# Antibody Fv design against a non-heme iron oxygenase ferredoxin subunit

The site on this ferredoxin subunit, from an Elusimicrobiota bacterium, consists of loops in which hydrophobic side chains lie among acidic and basic ones. A binder has to cover nonpolar surface without burying the neighbouring charges unpaired. All structures and binding outcomes here are computed predictions, and none comes from an assay.

Target sequence: MASKIKLAPESAIKEGQTYVYDVLENKKKVALRRLDGKIYAFEDRCSHDDGELASGPVLENCMIECPRHGARFNIKTGKVLRMPAVVDIETYPVNIKEGDVWIEMPADAG

Starting Fv: VH: QVQLVQSGAEVRKPGASVKVSCKASGDSFSDLYISWVRQAPGQGLEWMGGIVVFPGFTNYAQAFQGRVTITANESTSTAYMELSSLRSEDTAIYYCARNRKYYPNLFYWGAGTLVTVSS VL: DIQMTQSPSTLSASIGDRVTITCRASEGNKYNFAWYQQKPGKAPKLLIYKASTLDSGAPSRFSGSGSGTDFTLTISSLQPDDFATYYCQQLYGPPMTFGGGTKLEIK

Predicted structure:
Amino acid sequence: MASKIKLAPESAIKEGQTYVYDVLENKKKVALRRLDGKIYAFEDRCSHDDGELASGPVLENCMIECPRHGARFNIKTGKVLRMPAVVDIETYPVNIKEGDVWIEMPADAG
Amino acid sequence: QVQLVQSGAEVRKPGASVKVSCKASGDSFSDLYISWVRQAPGQGLEWMGGIVVFPGFTNYAQAFQGRVTITANESTSTAYMELSSLRSEDTAIYYCARNRKYYPNLFYWGAGTLVTVSS
Amino acid sequence: DIQMTQSPSTLSASIGDRVTITCRASEGNKYNFAWYQQKPGKAPKLLIYKASTLDSGAPSRFSGSGSGTDFTLTISSLQPDDFATYYCQQLYGPPMTFGGGTKLEIK
């Protein structure tokens, strides 16, 4: 069953910056980024090397580039766009409830 | 249901090419990373290459660079592996295998396609 | 390409034995390492991914461990169905190379 997790006030998420949150008792990191007014949530993990992704630059068309080896992912969909990664990253539905950013995250047991 | 259905056995002469197909079902084809793995008689598994179906980038083992071409047709949910300049050492069973979303591992395998190269 | 050294190449063991099979990668950082079982005439079957995560279709007597360049598959109590050939694979990134295999035979 999916978990609903409150991360931050919506007002704290500024355009052009990426914010990282530890969730699930520090077992996962989730990144938030506002793009053209809308907040997106994605896994802060490069699927190539399991290292942090969120510190990388955001390029045209909503791409984030891994800072170590240049793998690229679509922030909105999680789609892998450049090797050495070969699979997508997770993304999470975002809901704004009473001024707060909530994400829907699957109960990740496996 | 997740399935990978491969084309039938092939016989070729040295110097020819062969193209093996792998039709996928069950999951969205555009999300797949499809690998090709071969196994010569009595030998181990040898990874040949793979394709990220969308947007279509490929990667190949050094031993096959220049001889192998991996493609995918999204409208038919079919991946292809073409091996050129065949030698007798290319006689093998050729498998396609695919991932689960978010994991590059080979969770699902086709039944294999025997390619025999003989003069 | 990353070379995978798998040992032993052949292992003879009895039902009930604890067995270990090892793989060493020529380079590596982190481990998306997989283990496969293959029986004659069949496609390989995934047992372990991410070095230590058991696939839902694999028996709990299989376990994986290791990190960096050194990885181990363990069968805690060997069963008749476990006599097969086992392969490791690194999936850190392309090319996704396999080990040479270990044929596990009945003693």

Binder residues are marked HC (heavy chain) or LC (light chain) and numbered sequentially along each chain; unmarked residues are the target's. Each mutant is compared with the parent sequence, the best design up to that point.

Mutant 1. A quick pass on leucine in place of HC Pro55 and arginine in place of HC Lys101 predicts much weaker binding. The CDR-H2 proline grazes Lys79 and Val80, and the CDR-H3 lysine grazes Asp88. The mutant has no reliable pose, so contacts cannot explain the loss.

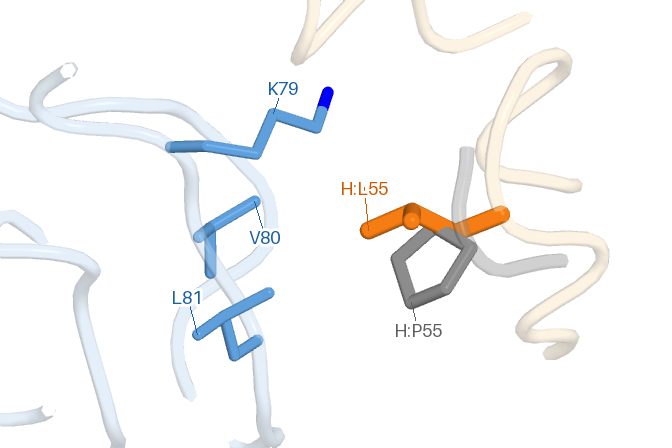
Leucine (orange) in place of HC Pro55 (gray), overlaid on the parent pose, with target Lys79, Val80 and Leu81 (blue). Only one of the repeated predictions is pictured each time, with dashes for its possible hydrogen bonds; the description keeps to bonds found in a majority of the models.

Mutant 2. Isoleucine in place of HC Val52, threonine in place of HC Asn99 and leucine in place of LC Gly93 seem to help predicted binding. The larger CDR-H2 side chain keeps Val86 and also reaches Val80 and Met83, while the CDR-H3 threonine turns a light touch on Val87 into packing. The CDR-L3 leucine only brushes His48 and His69. HC Lys101 gains a backbone hydrogen bond with Asp88. Fuller hydrophobic coverage is a likely reason, and all three edits carry forward.

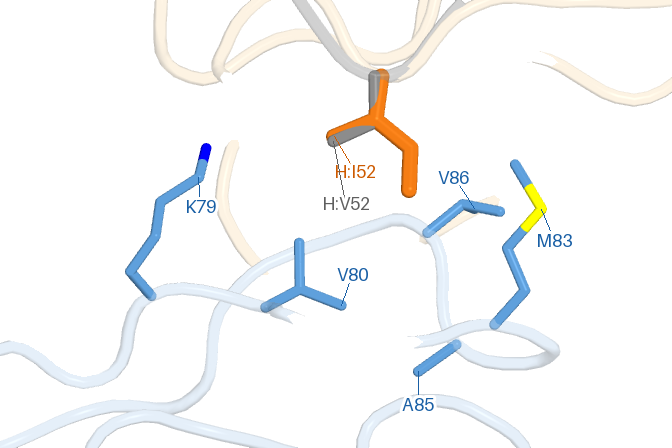
Isoleucine in place of HC Val52, with target Val80, Met83 and Val86.

Mutant 3. With valine in place of HC Tyr33 and arginine in place of LC Asn32, modelled engagement of the target wanes. The CDR-H1 valine still rests on Val86, but HC Ile52 loses that contact. The CDR-L1 arginine keeps the hydrogen bond to the His48 backbone and adds a salt bridge with Asp50, a gain that repulsion from nearby Arg45 may offset.

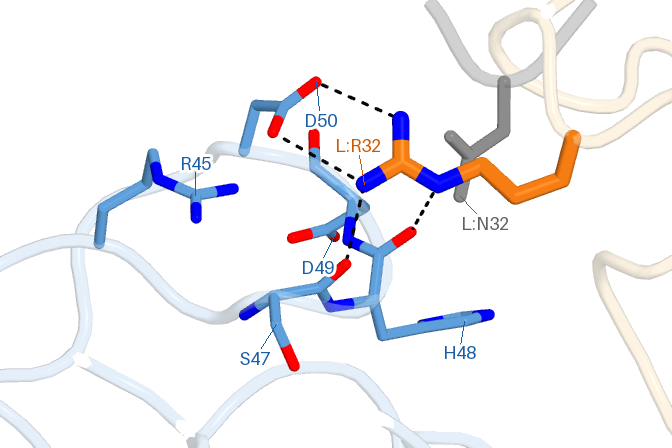
Arginine in place of LC Asn32, with target Arg45, His48 and Asp50.

Mutant 4. Arginine in place of HC Tyr102, aspartate in place of HC Pro104 and glutamine in place of LC Tyr92 are expected to weaken the complex greatly. In CDR-H3, arginine pairs with Glu43 and Glu90, but nears the positive Lys28 and Arg45 and gives up the tyrosine's packing on Asp88 and Ile89. Aspartate loses the packing on Val87, and glutamine that on His48 and His69. Salt bridges appear to be poor compensation.

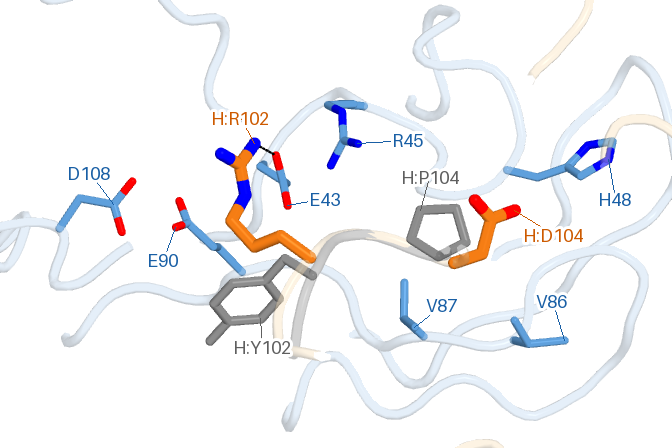
Arginine in place of HC Tyr102 and aspartate in place of HC Pro104, with target Glu43, Arg45, Val87 and Glu90.

Mutant 5. With valine in place of HC Lys101 and isoleucine in place of HC Tyr102, predicted engagement is far worse than for the parent sequence. The original pair makes backbone hydrogen bonds to Asp88 and Arg45. Beta-branched residues might disturb that arrangement, but the mutant's placement is too uncertain to tell.

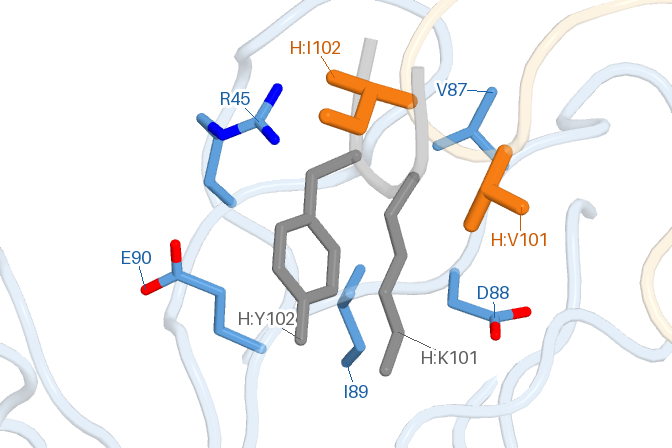
Valine in place of HC Lys101 and isoleucine in place of HC Tyr102, with target Arg45, Asp88 and Glu90.

Mutant 6. A quick pass on valine in place of HC Phe57 and alanine in place of LC Pro94 predicts stronger binding. The CDR-H2 valine lies against Met83, whereas the phenylalanine lies against Leu81. Neither residue at LC 94 holds a lasting target contact, so the reason for the gain is unclear. Both edits carry forward.

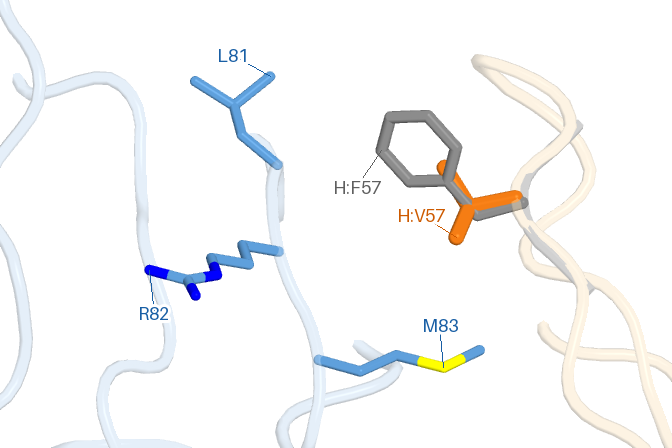
Valine in place of HC Phe57, with target Leu81, Arg82 and Met83.

Mutant 7. Leucine in place of both HC Phe54 and HC Tyr102 seems to hurt predicted binding badly. Each leucine keeps the ring's partners: Lys79 for the first, and Arg45 and Asp88 to Glu90 for the second. However, HC Lys101 loses its bond to Asp88 and HC Pro104 its packing on Val87, suggesting that the tyrosine helps seat CDR-H3.

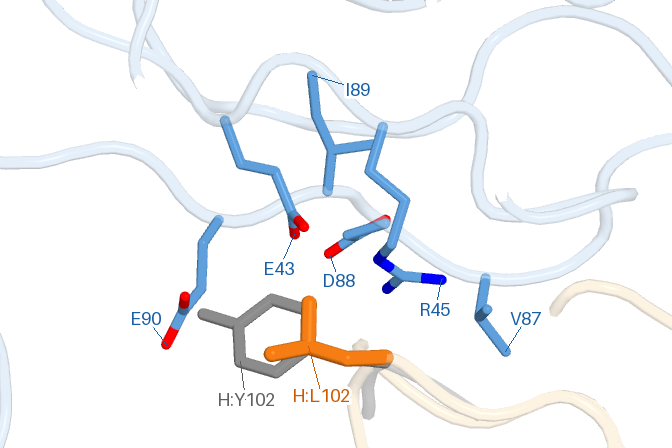
Leucine in place of HC Tyr102, with target Arg45, Asp88, Ile89 and Glu90.

Mutant 8. With aspartate in place of HC Ser30 and glutamine in place of HC Tyr102, computed engagement wanes sharply. The CDR-H1 serine has a backbone hydrogen bond to Lys79, and the tyrosine covers Asp88 to Glu90. No dependable pose emerges, so loss of the ring is only a possible cause.

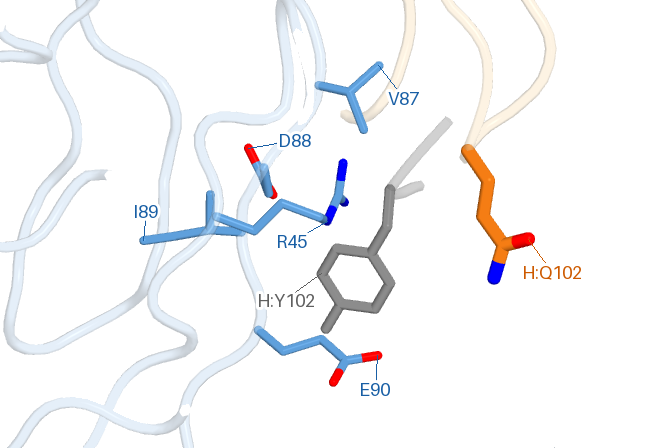
Glutamine in place of HC Tyr102, with target Arg45, Asp88, Ile89 and Glu90.

Mutant 9. Leucine in place of HC Pro55 and glutamine in place of HC Val57 are expected to strengthen the complex. Leucine packs against Leu81, where proline only skims Lys79 and Val80, and glutamine keeps Met83. HC Asp31 gains a salt bridge with Lys79, although HC Phe54 loses its hydrogen bond there. Both edits carry forward. The same leucine appears in mutant 1, so that loss may reflect its arginine or the earlier background.

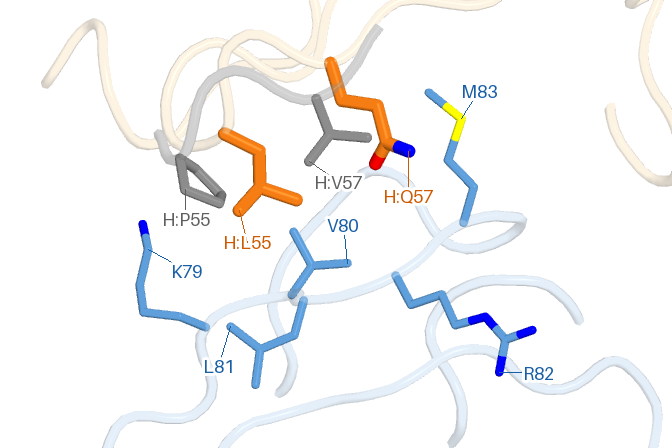
Leucine in place of HC Pro55 and glutamine in place of HC Val57, with target Lys79, Leu81 and Met83.

Mutant 10. With glycine in place of HC Tyr33 and arginine in place of HC Lys101, modelled engagement is far worse than for the parent sequence. Arginine adds a salt bridge with Asp88 but sits near the positive Lys79. Glycine gives up the packing on Val86. Either could account for the loss.

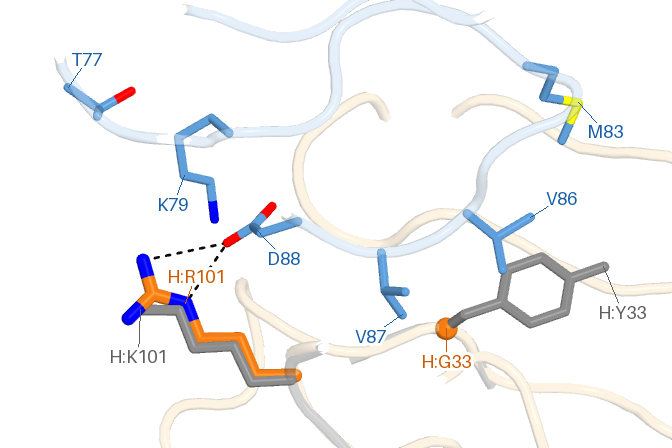
Glycine in place of HC Tyr33 and arginine in place of HC Lys101, with target Lys79, Val86 and Asp88.

Mutant 11. A quick pass on valine in place of HC Ile52 and proline in place of HC Leu55 predicts much weaker binding. These reversions withdraw packing from Met83 and Leu81, and the HC Asp31 salt bridge disappears. HC Phe54 regains its hydrogen bond to Lys79, apparently too little to compensate.

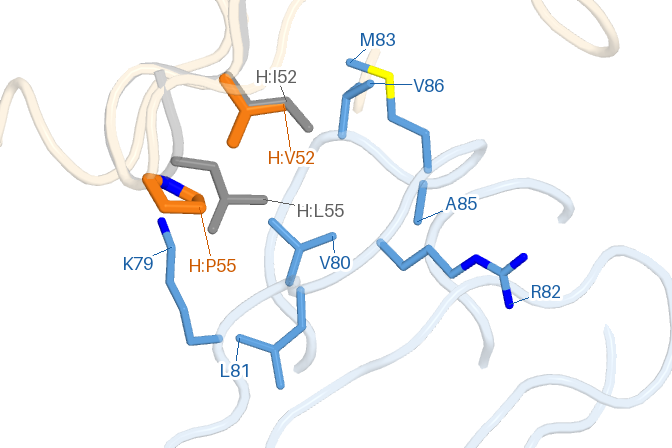
Valine in place of HC Ile52 and proline in place of HC Leu55, with target Leu81, Met83 and Val86.

Mutant 12. Glutamine in place of HC Ser30, tyrosine in place of HC Pro104 and arginine in place of LC Tyr31 seem to hurt predicted binding. Glutamine turns a faint contact with Lys79 into a backbone hydrogen bond. Packing at HC 104 shifts from Val87 to Ser47 and His48. Despite its complementary charge, the CDR-L1 arginine finds no stable partner, whereas the original ring lies against Asp49 and Asp50.

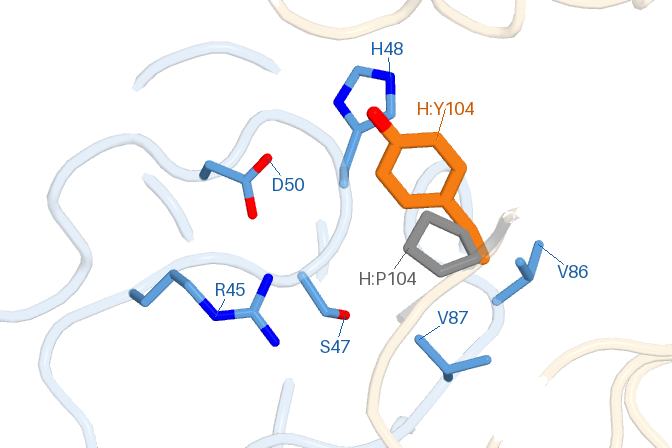
Tyrosine in place of HC Pro104, with target Ser47, His48 and Val87.

Mutant 13. With valine in place of HC Thr99 and leucine in place of HC Lys101, predicted engagement falls steeply. The original residues contact Val87 and Asp88, respectively. Both edits remove polar groups, but without a trustworthy pose the cause stays open.

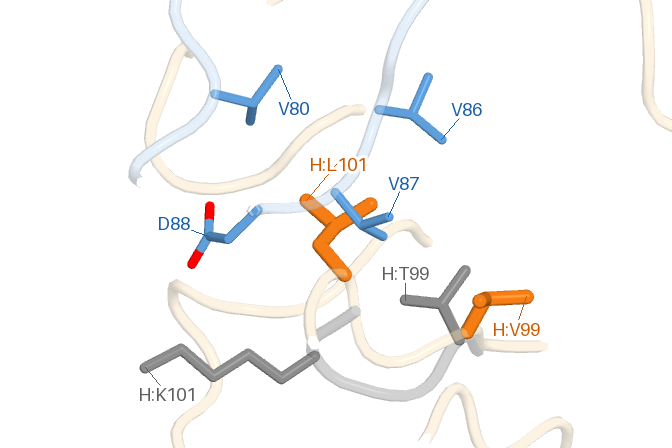
Valine in place of HC Thr99 and leucine in place of HC Lys101, overlaid on the parent pose, with target Val87 and Asp88.

Mutant 14. Arginine in place of HC Gln57, tryptophan in place of HC Tyr102 and leucine in place of HC Tyr103 are expected to weaken the complex severely. The replaced residues cover Met83, Asp88 to Glu90, and Arg45, respectively. The mutant cannot be placed reliably, and no single edit can be blamed.

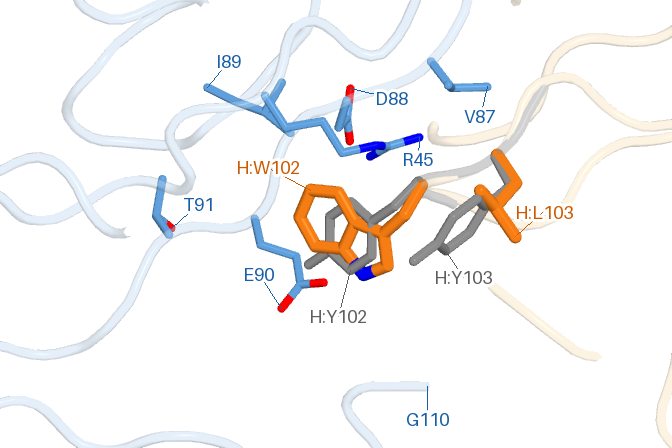
Tryptophan in place of HC Tyr102 and leucine in place of HC Tyr103, overlaid on the parent pose, with target Arg45, Asp88 and Glu90.

Mutant 15. With glycine in place of HC Tyr102 and serine in place of LC Asn29, computed engagement is far worse than for the parent sequence. Glycine keeps only the backbone bond to Arg45, while HC Lys101 and HC Pro104 lose their hold on Asp88 and Val87, echoing mutant 7. The CDR-L1 edit removes just a marginal contact with Asp49, making the missing ring the likelier cause.

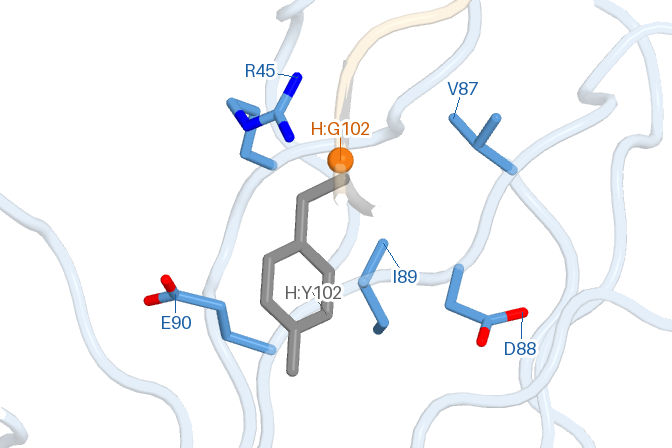
Glycine in place of HC Tyr102, with target Arg45, Val87 and Asp88.

Mutant 16. A quick pass on phenylalanine in place of both HC Leu55 and LC Tyr31 predicts much weaker binding. The first still meets Leu81, and the second keeps Asp49 and Asp50 while adding His48. These contacts do not explain the drop.

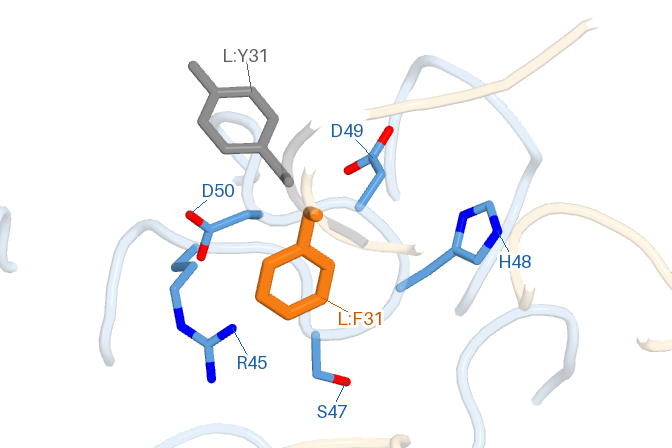
Phenylalanine in place of LC Tyr31, with target His48, Asp49 and Asp50.

Mutant 17. Valine in place of HC Ile52 and glycine in place of HC Arg100 seem to hurt predicted binding greatly. Valine keeps Val86, but both it and HC Gln57 miss Met83. Glycine, like arginine, hardly reaches Val87, yet its flexibility may loosen CDR-H3, since HC Pro104 no longer packs there.

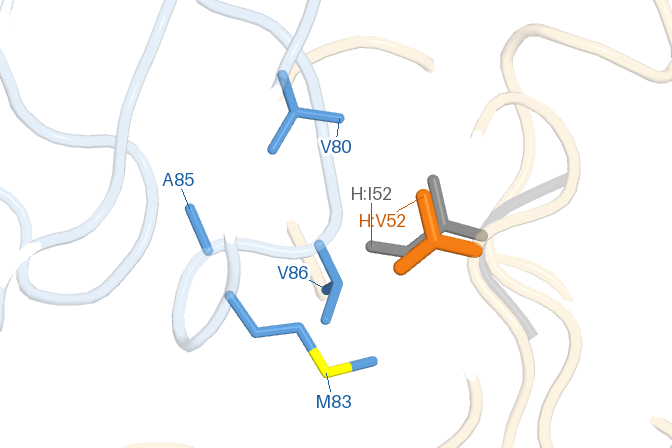
Valine in place of HC Ile52, with target Val80, Met83 and Val86.

The best design is mutant 9, which has a confidently modelled interface and is predicted to bind far better than the start. It carries HC Ile52, HC Leu55, HC Gln57, HC Thr99, LC Leu93 and LC Ala94.

Final Fv: VH: QVQLVQSGAEVRKPGASVKVSCKASGDSFSDLYISWVRQAPGQGLEWMGGIIVFLGQTNYAQAFQGRVTITANESTSTAYMELSSLRSEDTAIYYCARTRKYYPNLFYWGAGTLVTVSS VL: DIQMTQSPSTLSASIGDRVTITCRASEGNKYNFAWYQQKPGKAPKLLIYKASTLDSGAPSRFSGSGSGTDFTLTISSLQPDDFATYYCQQLYLAPMTFGGGTKLEIK

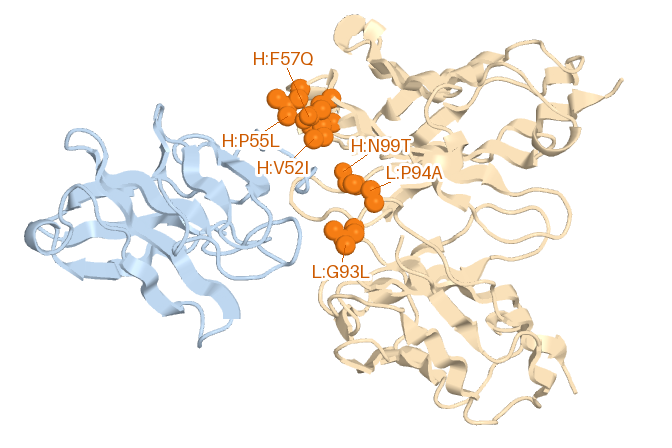
The final complex, with the target pale blue, the binder pale orange and side chains that differ from the start as orange spheres.

The predictions favor close coverage of the target's hydrophobic loop, though no edit is tested alone. Branched aliphatic side chains suit HC 52 (isoleucine, on Met83 and Val86) and HC 55 (leucine, on Leu81). HC Tyr33 also covers Val86, HC Thr99 and HC Pro104 meet Val87, and either valine or glutamine at HC 57 reaches Met83. On the polar surface, the predictions favor tyrosines: HC Tyr102 along Asp88 to Glu90, supported by HC Lys101, with LC Tyr31 on Asp49 and Asp50 and LC Tyr92 on His48 and His69. They argue against replacing HC Tyr102, shrinking the side chains over the hydrophobic loop, or adding arginines whose salt bridges bring them close to Arg45 or Lys79.